The target was a protein-tyrosine-phosphatase from Agaricomycetes, possibly a single domain of the protein.

Target sequence: MGWRNVDAVIDNRLFLGNILAARSSRSLTERRITHILSVCTDEIPAELPASGICHMRIPVEDVDYADLLIHLPSACQFIEQALRGGGNVLVHCVQGISRSAAVVAAYLMWRRRVNSTQALDMVRSVRDQIWPNPGFQEQLVLFELCQYAPSPSNGIYYNWRMQLDRRLKAAGLR

Starting minibinder sequence: DDDDEFYRDDPDVRFFVNFVHRLFGVGEDGLLTRREIRRLARLYKDGEKTFKEAVLEGQKIADR

All structures and binding effects described here were predicted by computation, and none was measured in a laboratory.

The first round introduced F51H into the starting design, which served as the parent sequence until a variant improved on it. Computed binding went down sharply. In the binder's fourth helix, F51 had rested against the target's V141, whereas histidine only grazed it. A smaller, more polar ring was probably a poor partner for the valine. The binder's R22 also came near the target's R167, another positive charge.

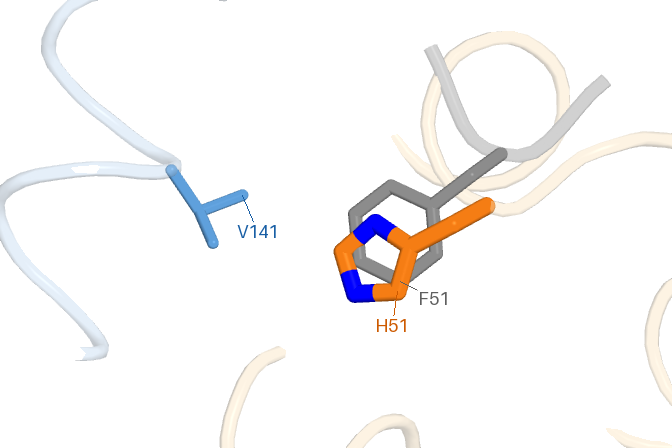
F51H beside the target's V141, with the old side chain in gray, the new one in orange and target residues in blue. In every panel, a dashed line is a polar contact in that particular model; the text goes by what most predictions agree on, which may be fewer bonds.

With L23M, in the binder's second helix, the modelled interaction became much weaker. Leucine had fitted against the target's I156, N159 and W160, and methionine retained only I156. Both side chains are hydrophobic, so the loss suggested that this site depended on the compact, branched shape of leucine.

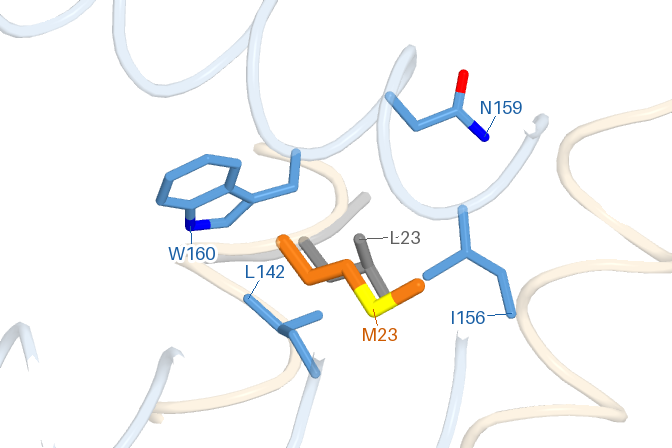
L23M with the target's L142, I156, N159 and W160.

The loop replacement D29T left computed binding about where it was, and was not kept. Aspartate had made both a backbone hydrogen bond and a salt bridge with the target's R166. Threonine preserved only the hydrogen bond, which implied that the charge pairing contributed little.

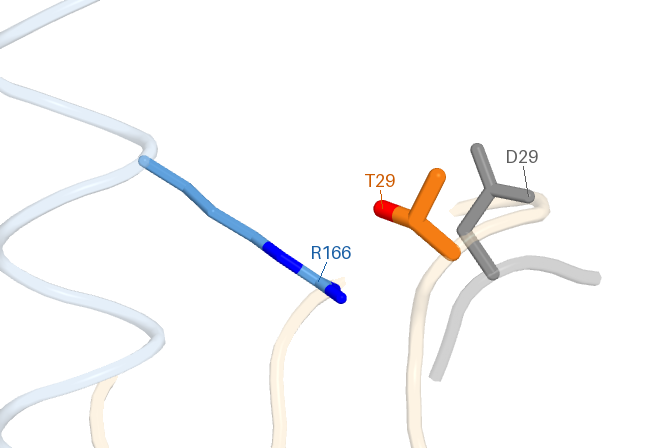
D29T and the target's R166.

In round four, F24Q was disfavored by the calculation. This second-helix phenylalanine had only brushed the target's N159 and Q163, while the glutamine variant made a backbone hydrogen bond to Q163. The added bond did not explain the decline; the cost may have come from removing a hydrophobic side chain that supported the binder's own fold.

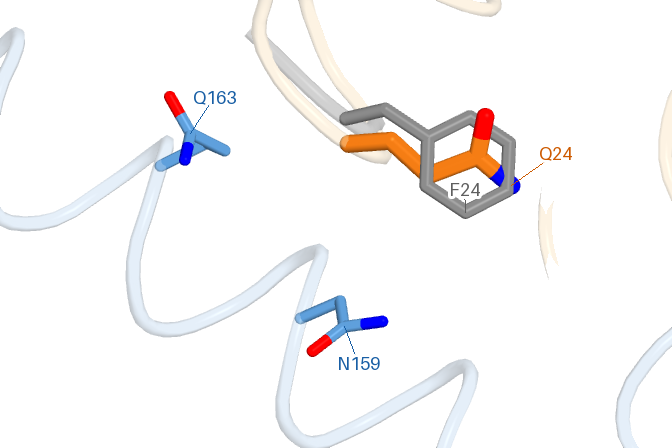
F24Q near the target's N159 and Q163.

F19L made no appreciable difference to the modelled interaction, and phenylalanine was retained. From the second helix, F19 had spanned the target's E138, V141, L142 and L145, of which leucine reached only E138 and L142. The binder's F15 moved against E138, perhaps in compensation. Elsewhere, the binder's R22 lost its packing and backbone hydrogen bond with the target's R167 while their charges drew close, and the binder's L31 left the target's N159.

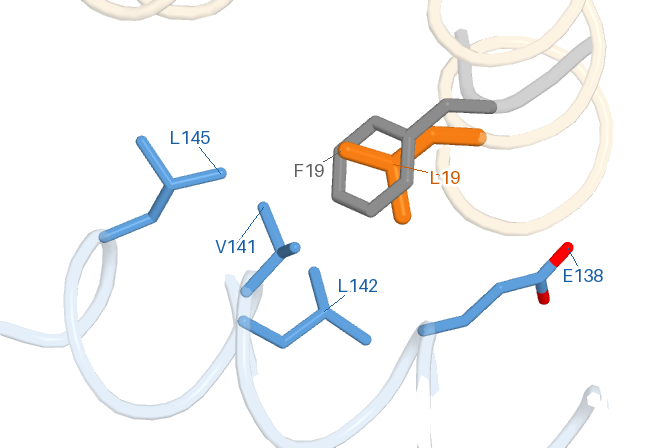
F19L with the target's E138, V141, L142 and L145.

Computed binding went up with F15W, which became the new parent sequence. Also in the second helix, F15 had made only glancing contact with the target's V141. Tryptophan lay against both V141 and E138, suggesting that its larger ring system covered surface that phenylalanine had left open, including the nonpolar stem of the glutamate.

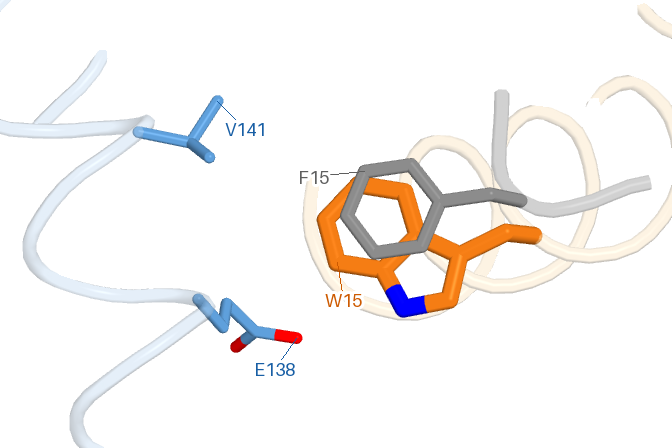
F15W beside the target's E138 and V141.

On this background, H21K was essentially neutral in the calculation and was set aside. Neither histidine nor lysine engaged the target consistently from this second-helix position. The binder's F24 gained a backbone hydrogen bond to the target's Q163, with no evident benefit.

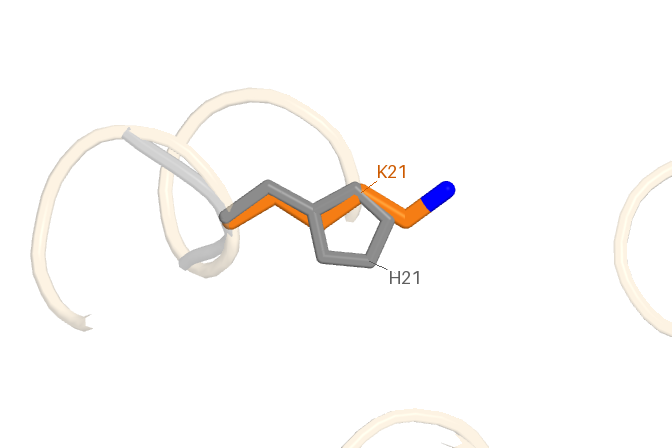
H21K, with no target residue near enough to be drawn.

Round eight tested N18R, and the modelled interaction grew stronger. Neither the old nor the new side chain, again in the second helix, made lasting contact with the target. The backbone hydrogen bond from the binder's F24 to the target's Q163 appeared, but it had also appeared with H21K, so the contacts did not account for the gain. Arginine favors helices more than asparagine does and may have steadied this one. The parent sequence now carried F15W+N18R.

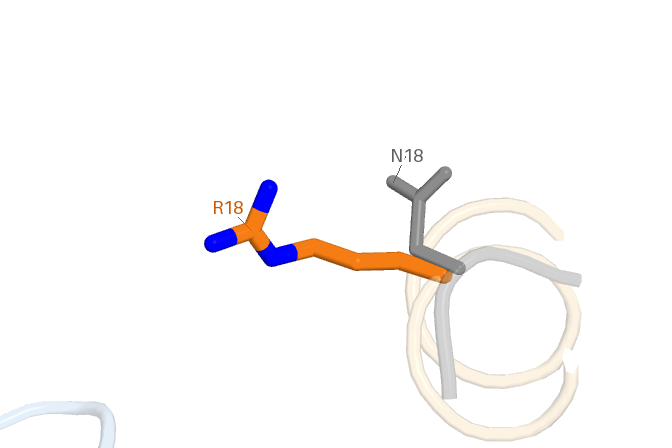
N18R, shown without target residues because none lay close enough.

When F24Q was tried on this new parent sequence, computed binding fell steeply. F24 had been making its backbone hydrogen bond to the target's Q163, but the glutamine variant could not be placed reliably on the target, leaving no contacts to interpret. The direction agreed with round four, although the penalty was larger.

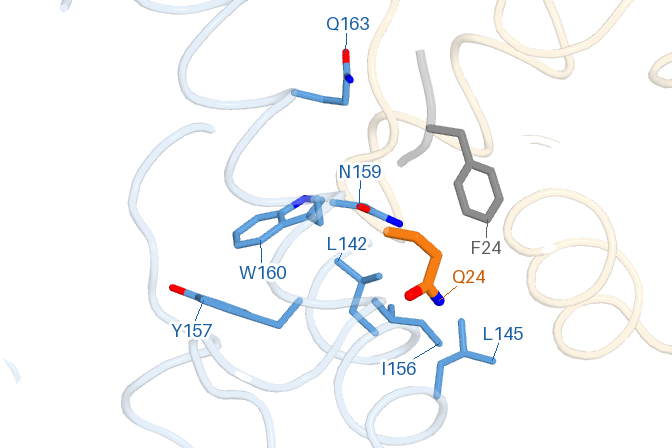
F24Q laid onto the earlier design's pose, with the target's L142, L145, I156, Y157, N159, W160 and Q163.

F24G was strongly disfavored by the calculation as well, and it too gave no trustworthy binding arrangement. A backbone bond such as the one to the target's Q163 needs no particular side chain, so the explanation probably lay elsewhere. Glycine removed all hydrophobic bulk and tends to loosen a helix.

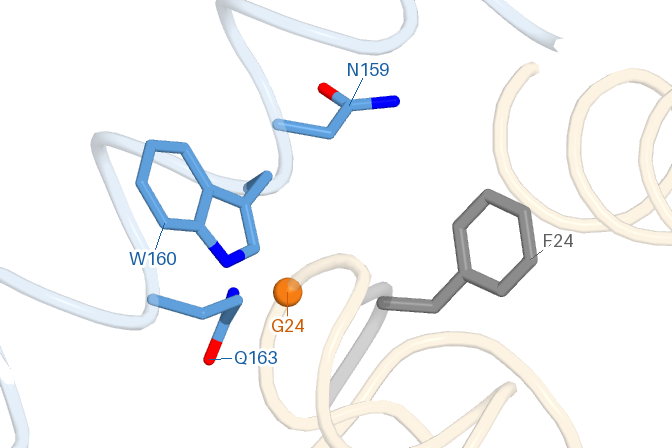
F24G superimposed on the earlier design's pose, near the target's N159, W160 and Q163.

With F24L, computed binding held level, and the parent sequence stayed as it was. Leucine kept the backbone hydrogen bond to the target's Q163 and settled against N159, which the binder's L31 ceased to touch. Taken together, the replacements at position 24 suggested a need for a sizeable hydrophobic side chain, though not necessarily an aromatic one.

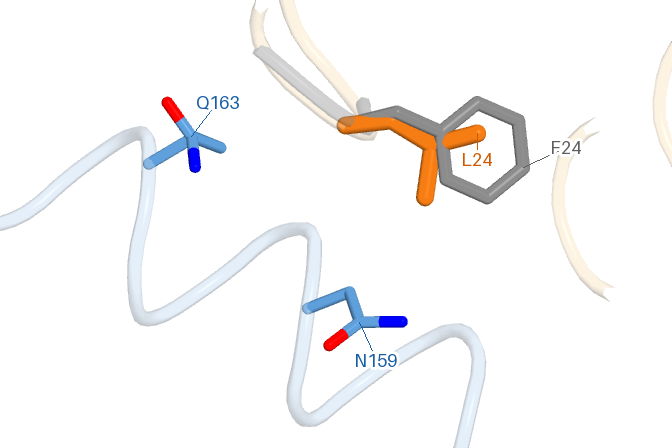
F24L alongside the target's N159 and Q163.

The charge reversal R22E weakened the modelled interaction. From the second helix, R22 had lain against the target's E138 and R167, forming a salt bridge with the former and a backbone hydrogen bond with the latter, despite the nearby positive charge of R167. Glutamate kept the packing and hydrogen bond with R167 but put a negative charge beside E138. The pairing with E138 apparently mattered more than any relief of repulsion from R167.

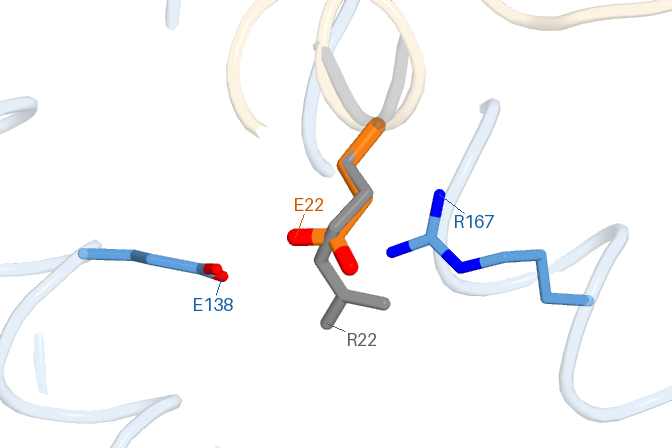
R22E with the target's E138 and R167.

Computed binding went down with G25A, in the loop following the second helix. Glycine had scarcely reached the target's Q163, and alanine pressed against it. At the same time, the binder's F24 lost its backbone hydrogen bond to Q163, and the binder's R22 lost its packing against the target's E138. Even a methyl group seemed to shift the neighboring residues, through crowding or by restricting the backbone.

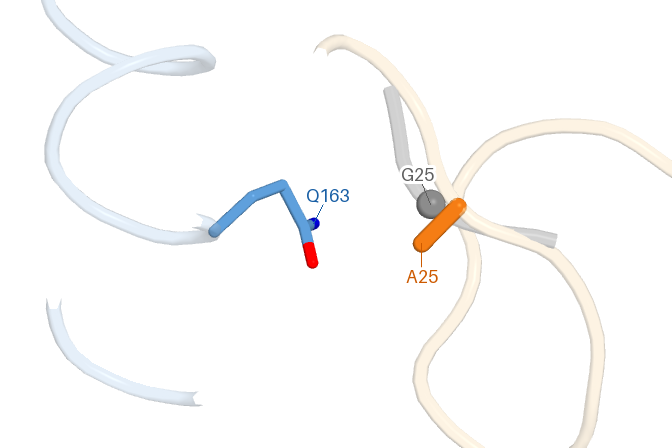
G25A next to the target's Q163.

In round fourteen, R22Y made the modelled interaction far weaker. Tyrosine preserved the packing against the target's E138 and R167 and the backbone hydrogen bond to R167, but could not form the salt bridge. Both replacements of R22 thus pointed to the value of a positive charge facing E138, although the contacts did not show why tyrosine fared worse than glutamate.

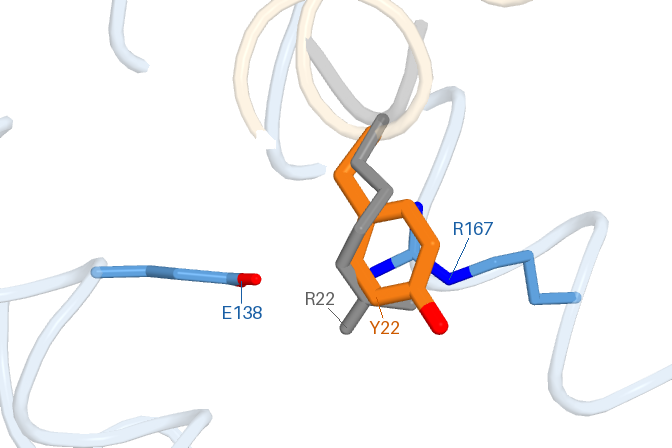
R22Y with the target's E138 and R167.

The calculation heavily disfavored F19H. Phenylalanine had covered the target's E138, V141, L142 and L145, whereas the histidine variant yielded no dependable placement. Since leucine had been tolerated earlier, this largely nonpolar patch appeared to require hydrophobic character more than a ring.

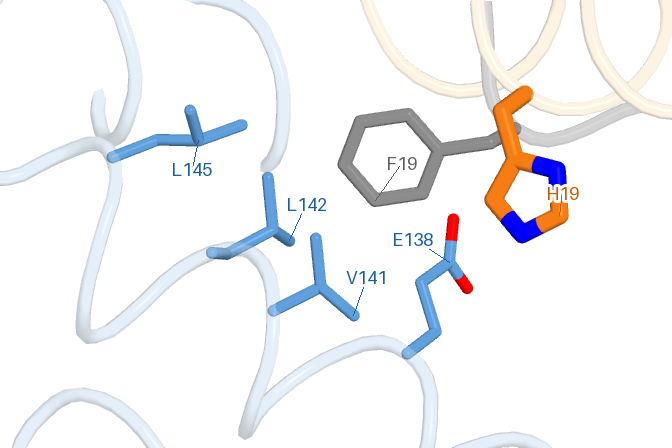
F19H and the target's E138, V141, L142 and L145.

L23H brought a large drop in computed binding. Histidine kept leucine's contacts with the target's I156 and W160 and exchanged N159 for L142, while the binder's W15 gained contact with the target's Q137. The side chain therefore still occupied the site, but a flat, polar ring probably suited its hydrophobic walls poorly. Both replacements of L23 had also given up N159, consistent with a specific fit for leucine.

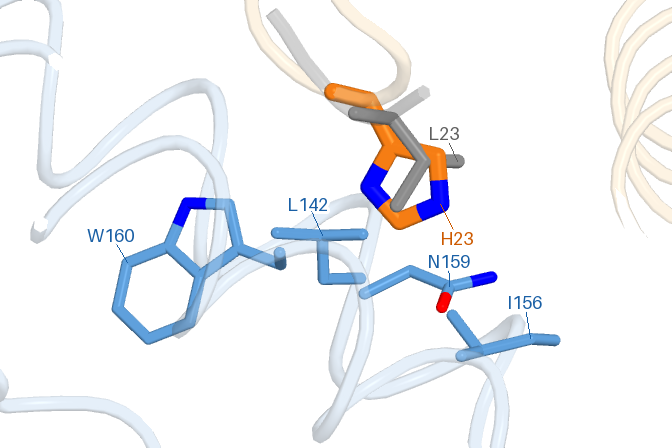
L23H among the target's L142, I156, N159 and W160.

The modelled interaction weakened greatly with G25Q. Where glycine had only skimmed the target's Q163, glutamine reached out and hydrogen-bonded to R166. However, the binder lost the packing of R22 against E138 and the backbone hydrogen bonds from F24 to Q163 and from D29 to R166. The disturbance resembled that caused by alanine and extended further, suggesting that the loop had little tolerance for a side chain here.

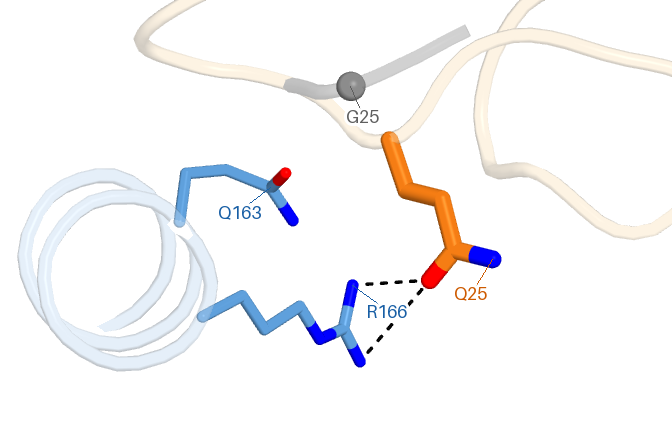
G25Q with the target's Q163 and R166.

D29E was neither favored nor disfavored by the calculation, and aspartate remained. In the current parent sequence, D29 held the target's R166 by a backbone hydrogen bond alone. The longer glutamate added a salt bridge, while the binder's F24 lost its bond to the target's Q163. As with D29T, charge pairing with R166 seemed to have little net effect.

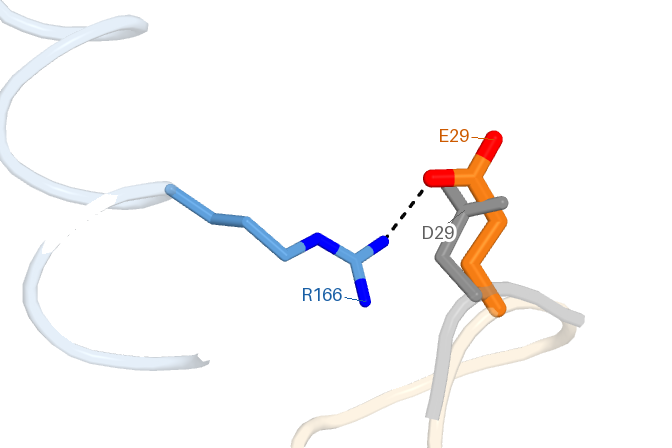
D29E and the target's R166.

V55A, in the fourth helix, left computed binding largely unchanged and was not adopted. Alanine still touched the target's L145, as valine had. The binder's L56 also came against L145, and its K52 formed a salt bridge with the target's E144, so neighboring residues may have made up for the smaller side chain.

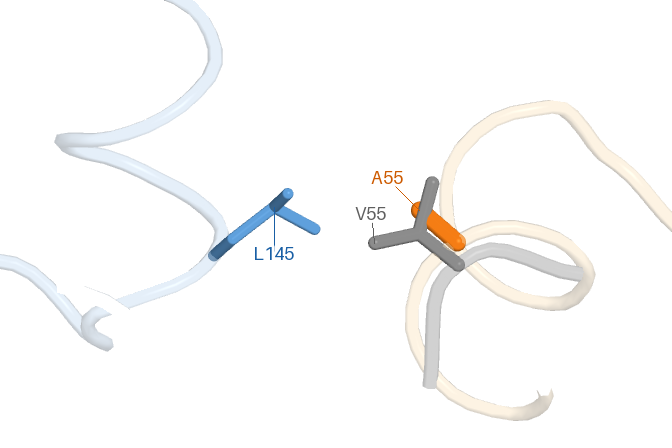
V55A beside the target's L145.

The best design overall was F15W+N18R. Its computed binding was far stronger than that of the starting design, and its interface was predicted with confidence.

Final minibinder sequence: DDDDEFYRDDPDVRWFVRFVHRLFGVGEDGLLTRREIRRLARLYKDGEKTFKEAVLEGQKIADR

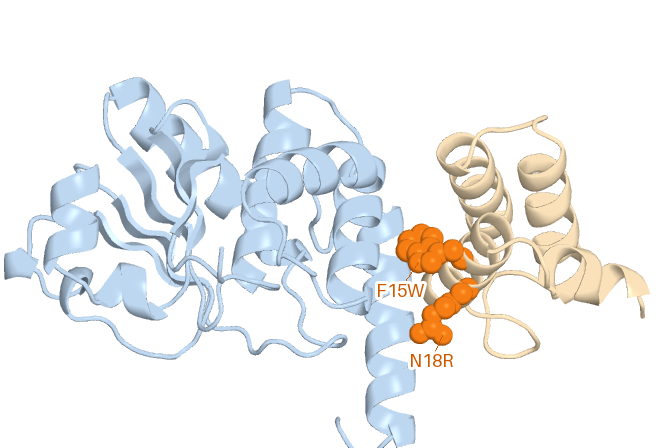
The whole final complex, with the target in pale blue, the binder in pale orange and the side chains that differ from the start as orange spheres.

On this helical face of the target, the predictions favored hydrophobic coverage, supplied mainly by the binder's second helix. Tryptophan was preferred at position 15, against the target's E138 and V141. Position 19 accepted phenylalanine or leucine over the patch around L142, while position 23 favored leucine against I156, N159 and W160. From the fourth helix, F51 supplied a nonpolar partner for V141, and either valine or alanine served at position 55 against L145. The binder's L31, K52 and Q59 also contacted the target but were never varied.

Around this core, the calculation favored arginine at position 22 to pair with the target's E138, a bulky hydrophobic residue at 24 and glycine at 25. Arginine at 18 helped, apparently indirectly, whereas positions 21 and 29 tolerated the replacements tried. The changes to avoid, according to the predictions, were histidine at 19, 23 or 51, methionine at 23, glutamine or glycine at 24, loss of the positive charge at 22, and an added side chain at 25. New polar bonds to the target's Q163 or R166 were not enough, by themselves, to improve predicted binding.